User: How can an antibody grip a helical surface where exposed hydrophobic side chains sit beside charged ones, which need polar partners if they are to give up their water? The target is a bacterial carrier domain-containing protein.

Target sequence: MDPAVRTFVDDIDATIRRFVRVPFTDASTLAEIGLDSLTTLRVVAALVPDGDREIDLAELADLKTLGQFRAWVAGQVTR

Starting antibody Fv: VH: EVTLKESGPALVKPTQTLTLTCTFSGFPLNLNFFAIGWIRQPPGKALEWLANIWANDRKYYNPSLKNRLTISKDTSKNQVVLTMTNMDPVDTATYYCARVVRQMPFVWGQGTMVTVSS VL: DIQMTQSPSSLSASVGDRVTITCLASEDIYNKLAWYQQKPGKAPKLLIYAASILQSGVPSRFSGSGSGTDYTLTISSLQPEDFATYYCQQYLSNSPTFGGGTKVEIK

Co-folded model of the target and the binder:
């Protein structure tokens, strides 16, 4: 695996673990792991700086699983 | 094996424009969360970030230098070019390019020393 | 800009000593903190990212800790090859910034 991809994944997981204390997988629902709307915004703030970027709250609200959340974050980091 | 190499002039006169090229290999610049960045270090002094260019061509510049910096890429050549206008002796430094993840340079080139003097 | 204040600027220590280097951010950086080692005439080398995660190949005597604005690099037992300058760097913002560096000299 490309070390840069590993570093990216590790950084995402480290940020999520600041707010989630239970085991999780990509199939975990955000509700199951305790990522309510406020906590989700805190994770997003830590992963995607405010700066020049608008966050689409409707997109965020439609995410159901951690896998969907990770994919969404990856898209936000590079927009 | 991942490598980055900086090339450009070793000596530049005050007011001239510096052009540096970063040639990289061993990885593609094709994922949206990867960038090539430039960092400089004056002799005996701290590191200073200059600019990043992302795979999707998004560009970010150090606010204190942004009027003097231009960054571009040619992904077909695995090259990133940094241009810095109106060079001054205080800009004498080693210039590094680096592979960047999450705004963090994690693999650095060896650097190229640029001296600005008349 | 997020300012990074690093201390001390230099220190002298003996082989086997515990060395602690501190980095203070001007605002919360949410553990988006990297540590680099730079030996004379060489490019910096990433040691730690996400405040506490060791980069592959970095000896376990290096550790990182902290949260919020206060972060620490610790070398539990200083070795001769650890003689270098260390830099912290925040990577939360689109304008990443480095600390001023800490030169570690062996007595």
């Amino acid at each position: 695996m490309d070390p840069a991809v590993r570093t990216f994944v590790d950084d995402i997981d480290a940020t999520i673990r600041r707010f989630v204390r239970v085991p999780f997988t990509d199939a975990s629902t955000l509700a199951e792991i305790g990522l309510d709307s406020l906590t989700t915004l805190r994770v997003v703030a830590a992963l995607v700086p405010d700066g020049d970027r608008e966050i689409d709250l409707a997109e965020l609200a439609d995410l159901k699983t951690l896998g969907q959340f990770r994919a969404w974050v990856a898209g936000q980091v590079t927009r | 094996e991942v490598t980055l190499k900086e090339s450009g002039p070793a000596l530049v006169k005050p007011t001239q424009t510096l052009t540096l090229t970063c040639t990289f290999s061993g990885f593609p610049l094709n994922l949206n969360f990867f960038a090539i960045g430039w960092i400089r270090q004056p002799p005996g002094k701290a590191l200073e970030w200059l600019a990043n260019i992302w795979a999707n061509d998004r560009k970010y510049y150090n606010p204190s230098l942004k009027n003097r910096l231009t960054i571009s890429k040619d992904t077909s050549k695995n090259q990133v070019v940094l241009t810095m206008t109106n060079m001054d002796p205080v800009d004498t430094a080693t210039y590094y390019c680096a592979r960047v993840v999450r705004q963090m340079p994690f693999v650095w080139g060896q650097g190229t020393m640029v001296t600005v003097s008349s | 800009d997020i300012q990074m204040t690093q201390s001390p600027s230099s220190l002298s220590a003996s082989v086997g000593d515990r060395v602690t280097i501190t980095c203070l951010a001007s605002e919360d950086i949410y553990n988006k903190l990297a540590w680099y080692q730079q030996k004379p005439g060489k490019a910096p080398k990433l040691l730690i990212y996400a405040a506490s995660i060791l980069q592959s190949g970095v000896p376990s005597r290096f550790s990182g800790s902290g949260s919020g604005t206060d972060y620490t690099l610790t070398i539990s037992s200083l070795q001769p090859e650890d003689f270098a300058t260390y830099y912290c760097q925040q990577y939360l913002s689109n304008s990443p910034t480095f600390g001023g560096g800490t030169k570690v000299e062996i007595k």

Expert: It has to match shape and charge together. All structures and effects here come from computation, with no experiment behind them. Numbering is sequential along each chain and follows no antibody scheme. Binder residues carry VH or VL, and the rest belong to the target.

At the start, VH Phe33, Phe34, Val101 and Phe106 cover the target's Ala4, Val5 and Phe8. Nearby, Asp11 forms salt bridges with VH Arg102 and VL Lys32.

User: What does VH V101W, in CDR-H3, do in the first trial?

Expert: Predicted affinity is lower. The valine rests against Ala4 and Phe8, while the tryptophan variant cannot be placed reliably. Its large ring probably does not fit, so valine stays.

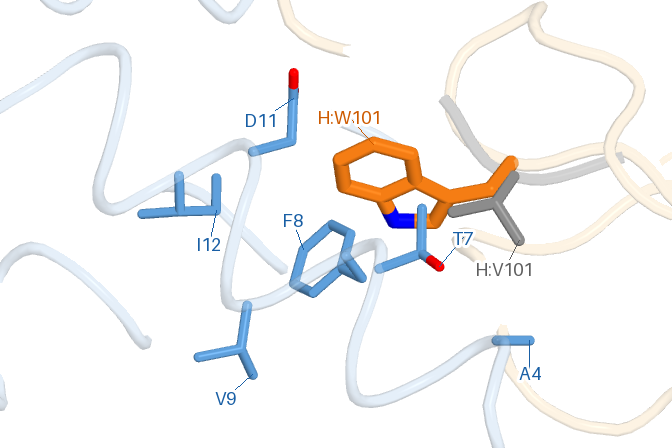
VH V101W is overlaid on the earlier pose, with the old side chain gray, the new one orange, and target Ala4, Thr7, Phe8 and Asp11 among the residues in blue. The close-ups each come from a single predicted structure, whose polar contacts are dashed; the discussion ignores those that don't recur across predictions.

User: And VL Y91V, in CDR-L3?

Expert: It is predicted to weaken binding. The tyrosine lies against Asp11 and hydrogen-bonds to it. The variant's pose is uncertain, but valine has neither the reach nor the hydroxyl for that bond.

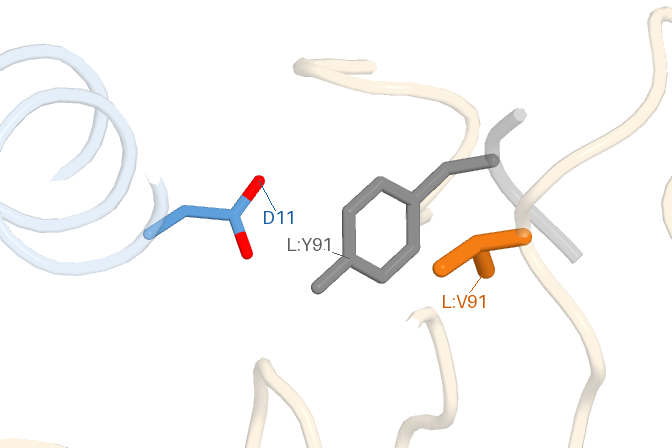
VL Y91V is shown with target Asp11.

User: What about VH N56D and R58K together with VL Y91F and L92I?

Expert: Predicted binding is reduced. Beforehand, in CDR-H2, VH Asn56 grazes Thr78 and Arg79, and VH Arg58 hydrogen-bonds to the Arg79 backbone while close to the like-charged Arg53. VL Leu92 contacts Ala46. No dependable structure emerges for the variant. Losing the VL Tyr91 hydroxyl may matter, but this trial cannot separate the four mutations.

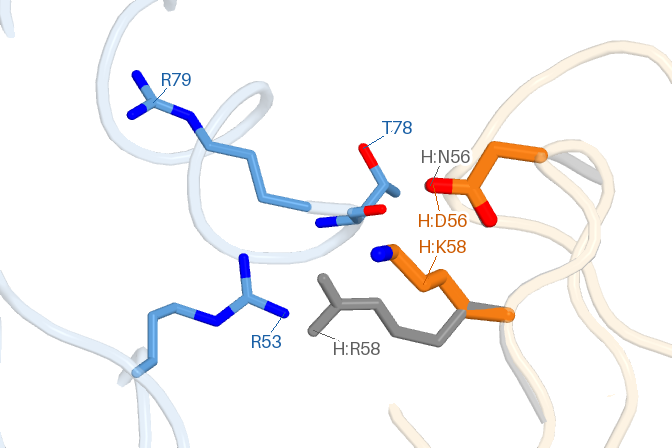
VH R58K and N56D are overlaid on the earlier pose beside target Arg53, Thr78 and Arg79.

User: How does VL Y91P fare?

Expert: It is expected to reduce affinity, so the starting design remains the best design so far. The binding geometry is unresolved. Proline may distort the loop, but it also shares something with valine and phenylalanine: none can donate a side-chain hydrogen bond to Asp11.

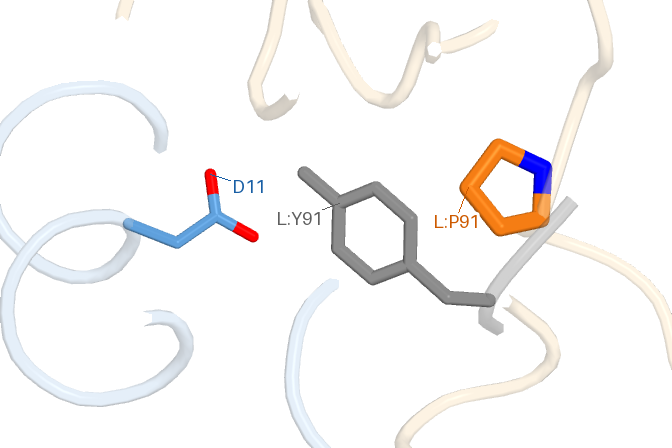
VL Y91P is shown with target Asp11.

User: What happens with VL S56W, in CDR-L2?

Expert: Predicted affinity is higher, and the mutation is carried forward. Serine has no lasting target contact, and tryptophan only brushes Arg6. Elsewhere, VH Val101 trades contact with Ala4 for Thr7. These small changes do not clearly explain the gain.

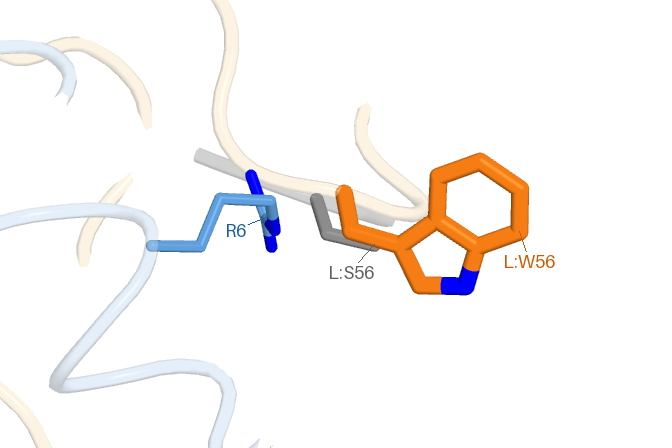
VL S56W is shown with target Arg6.

User: And VL Y49N, in the framework?

Expert: Predicted binding is greatly reduced relative to the best design so far. Though outside the CDRs, this tyrosine lies across Thr7 and Asp10 and hydrogen-bonds to Asp10. The variant gives no trustworthy pose, but asparagine is probably too short to do both jobs.

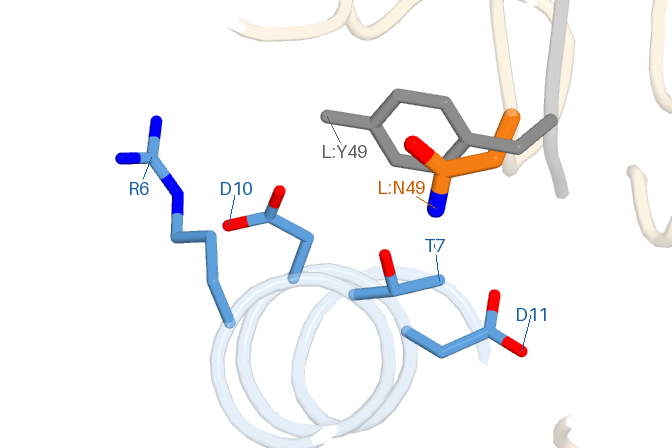
VL Y49N is shown with target Arg6, Thr7, Asp10 and Asp11.

User: What does VL N31D, in CDR-L1, do?

Expert: It is predicted to strengthen binding and joins the best design so far. Asparagine makes only glancing contact with Arg18, whereas aspartate forms a salt bridge with it. The likely benefit is a complementary charge with almost no change in size.

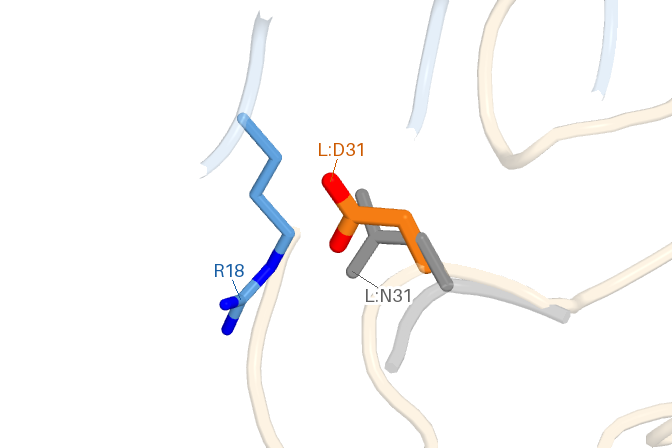
VL N31D is shown with target Arg18.

User: What about its neighbour, with VL Y30H?

Expert: Predicted affinity is lower. Tyrosine sits against Phe19 and Ala46. Histidine keeps Ala46 and hydrogen-bonds to Arg18 through its backbone, but loses Phe19, while VH Val101 loses Thr7. The new bond apparently does not compensate.

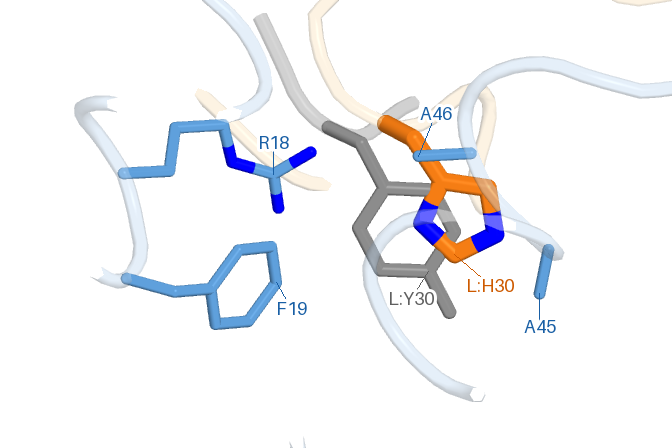
VL Y30H is shown with target Arg18, Phe19, Ala45 and Ala46.

User: How does VH F34Y, in CDR-H1, turn out?

Expert: This mutation is expected to reduce affinity. Phenylalanine nestles against Ala4, which tyrosine hardly reaches. The added hydroxyl may suit this nonpolar spot poorly, even though VL gains contacts with Asp10 and Asp50.

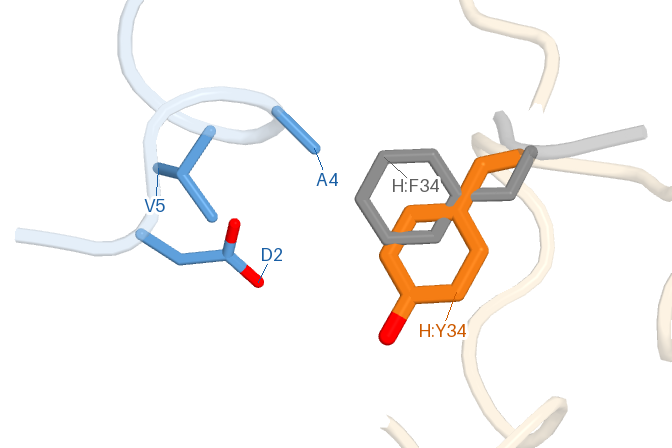
VH F34Y is shown with target Asp2, Ala4 and Val5.

User: And VH P28S, N30D, N32G and F34E, all in that loop?

Expert: Together they are predicted to weaken binding. VH positions 28 and 30 have no stable target contact before or after. VH Asn32 leans on Thr78 and bonds to its backbone, while glycine offers only a hydrogen bond from its own backbone. VH Glu34 still meets Ala4 but puts negative charge near Asp2, and VH Arg102 loses packing against Asp11 and Val77. Repulsion is a plausible contributor, though no mutation is isolated.

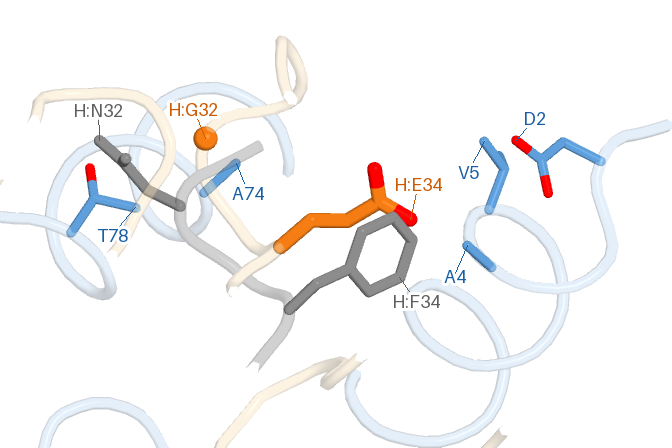
VH F34E and N32G are shown with target Asp2, Ala4, Val5 and Thr78.

User: What does VL Y30W do?

Expert: Predicted binding is reduced. Tryptophan retains Phe19 and Ala46 and adds Arg18 and Arg42. Meanwhile, VH gains contacts at Thr78 and Arg79 but loses some at Thr7 and Val77. The contacts give no clear cause, and touching more of the target evidently need not help.

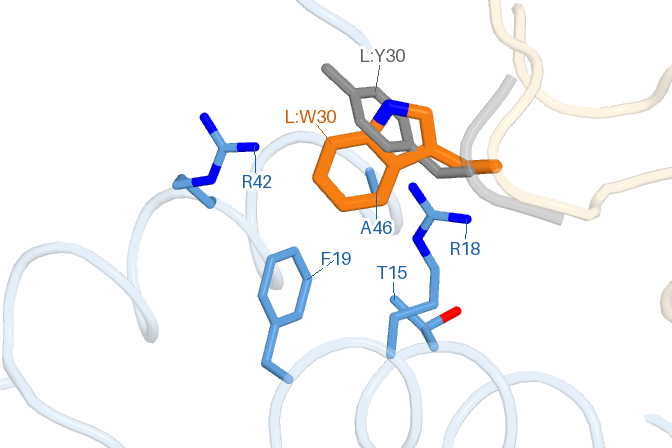
VL Y30W is shown with target Arg18, Phe19, Arg42 and Ala46.

User: And VL Y30N?

Expert: Predicted affinity is lower. Asparagine keeps Ala46 but gives up Phe19. Both smaller and larger replacements fall short, suggesting that tyrosine's shape suits this position. All three also cost VH Val101 its Thr7 contact, so the effect may extend beyond the loop.

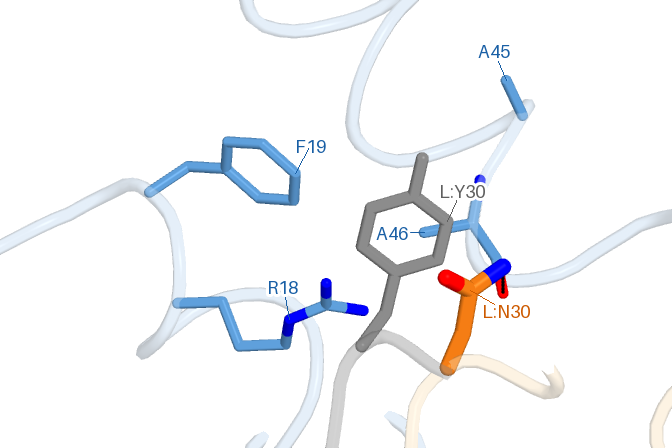
VL Y30N is shown with target Arg18, Phe19, Ala45 and Ala46.

User: What comes of VH F33I, Q103R and F106I with VL L92F?

Expert: The combination is expected to enhance affinity, and all four mutations are kept. In CDR-H1, VH Ile33 covers Val5, Phe8 and Thr78, as phenylalanine does. In CDR-H3, VH Arg103 settles against Pro49, which glutamine only skims, and VH Ile106 keeps Ala4 while releasing Pro3 and Thr7. VL Phe92 takes over leucine's contact with Ala46, and VL Ile53 now meets Asp10. A better overall fit may be responsible, but no single mutation can take the credit.

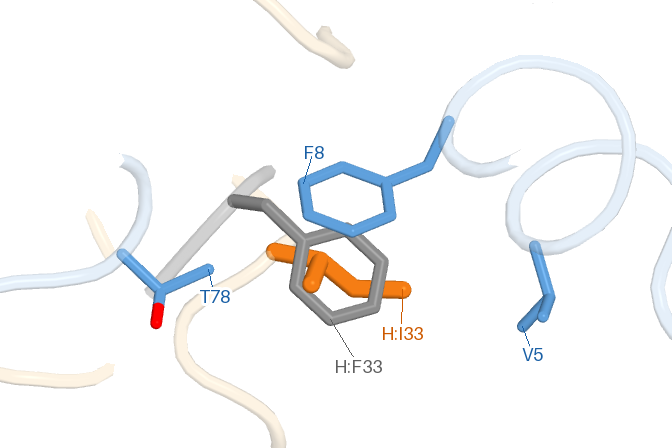
VH F33I is shown with target Val5, Phe8 and Thr78.

User: How does VH V101L compare with that design?

Expert: Predicted affinity is much lower. Valine contacts Ala4 and Phe8, whereas leucine contacts Thr7 and Phe8. VH Ile33 also loses Val5, and VH Arg102 loses its packing against Asp11. Taken with the tryptophan trial, this suggests a tight space where extra bulk unsettles the neighbours.

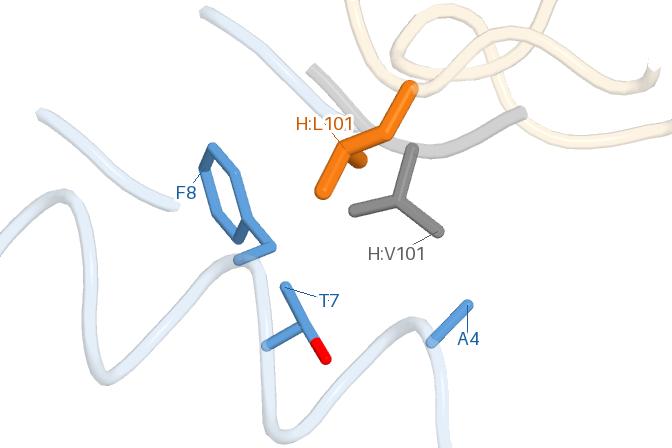
VH V101L is shown with target Ala4, Thr7 and Phe8.

User: And VL F92E, in CDR-L3?

Expert: It is predicted to weaken binding sharply. Phenylalanine covers Ala46, but glutamate finds no steady partner and the binder shifts. VL Tyr30 leaves Ala46, VH Ile33 loses Val5 and Thr78, and VL Lys32 ends up near the positive Arg18. A carboxylate is probably too costly to bury against this nonpolar patch.

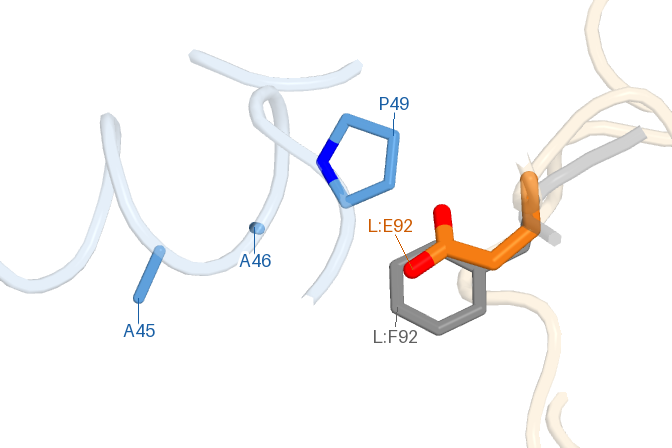
VL F92E is shown with target Ala45, Ala46 and Pro49.

User: Which design ranks highest overall?

Expert: The one carrying VH F33I, Q103R and F106I with VL N31D, S56W and L92F. Its predicted binding is greatly improved over the start, and its interface is modelled with confidence.

Its sequence is: VH: EVTLKESGPALVKPTQTLTLTCTFSGFPLNLNIFAIGWIRQPPGKALEWLANIWANDRKYYNPSLKNRLTISKDTSKNQVVLTMTNMDPVDTATYYCARVVRRMPIVWGQGTMVTVSS VL: DIQMTQSPSSLSASVGDRVTITCLASEDIYDKLAWYQQKPGKAPKLLIYAASILQWGVPSRFSGSGSGTDYTLTISSLQPEDFATYYCQQYFSNSPTFGGGTKVEIK

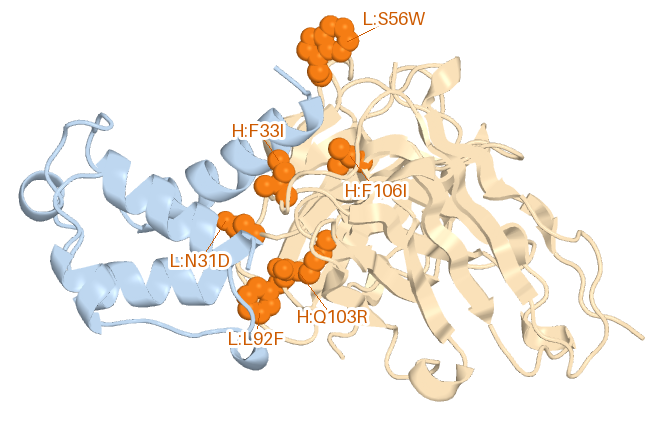
The whole complex shows the target in pale blue and the binder in pale orange, with side chains that differ from the start as orange spheres.

User: So what does this target want from a binder?

Expert: The predictions favor closely fitted nonpolar side chains over Ala4, Val5 and Phe8, notably a compact valine at VH 101 and phenylalanine at VH 34, alongside hydrophobic residues at VH 33 and 106. Over Ala46, they favor tyrosine at VL 30 and a hydrophobic residue at VL 92.

For the charged surface, they favor tyrosines at VL 49 and 91 to hydrogen-bond with Asp10 and Asp11, and aspartate at VL 31 opposite Arg18. The model also pairs VH Arg102 and VL Lys32 with Asp11, VH Arg99 with Asp2, and VH Arg58 with Asp52, though no trial tests these alone.

They argue against enlarging VH Val101, replacing those three VL tyrosines, making VH 34 more polar, or putting negative charge at VL 92.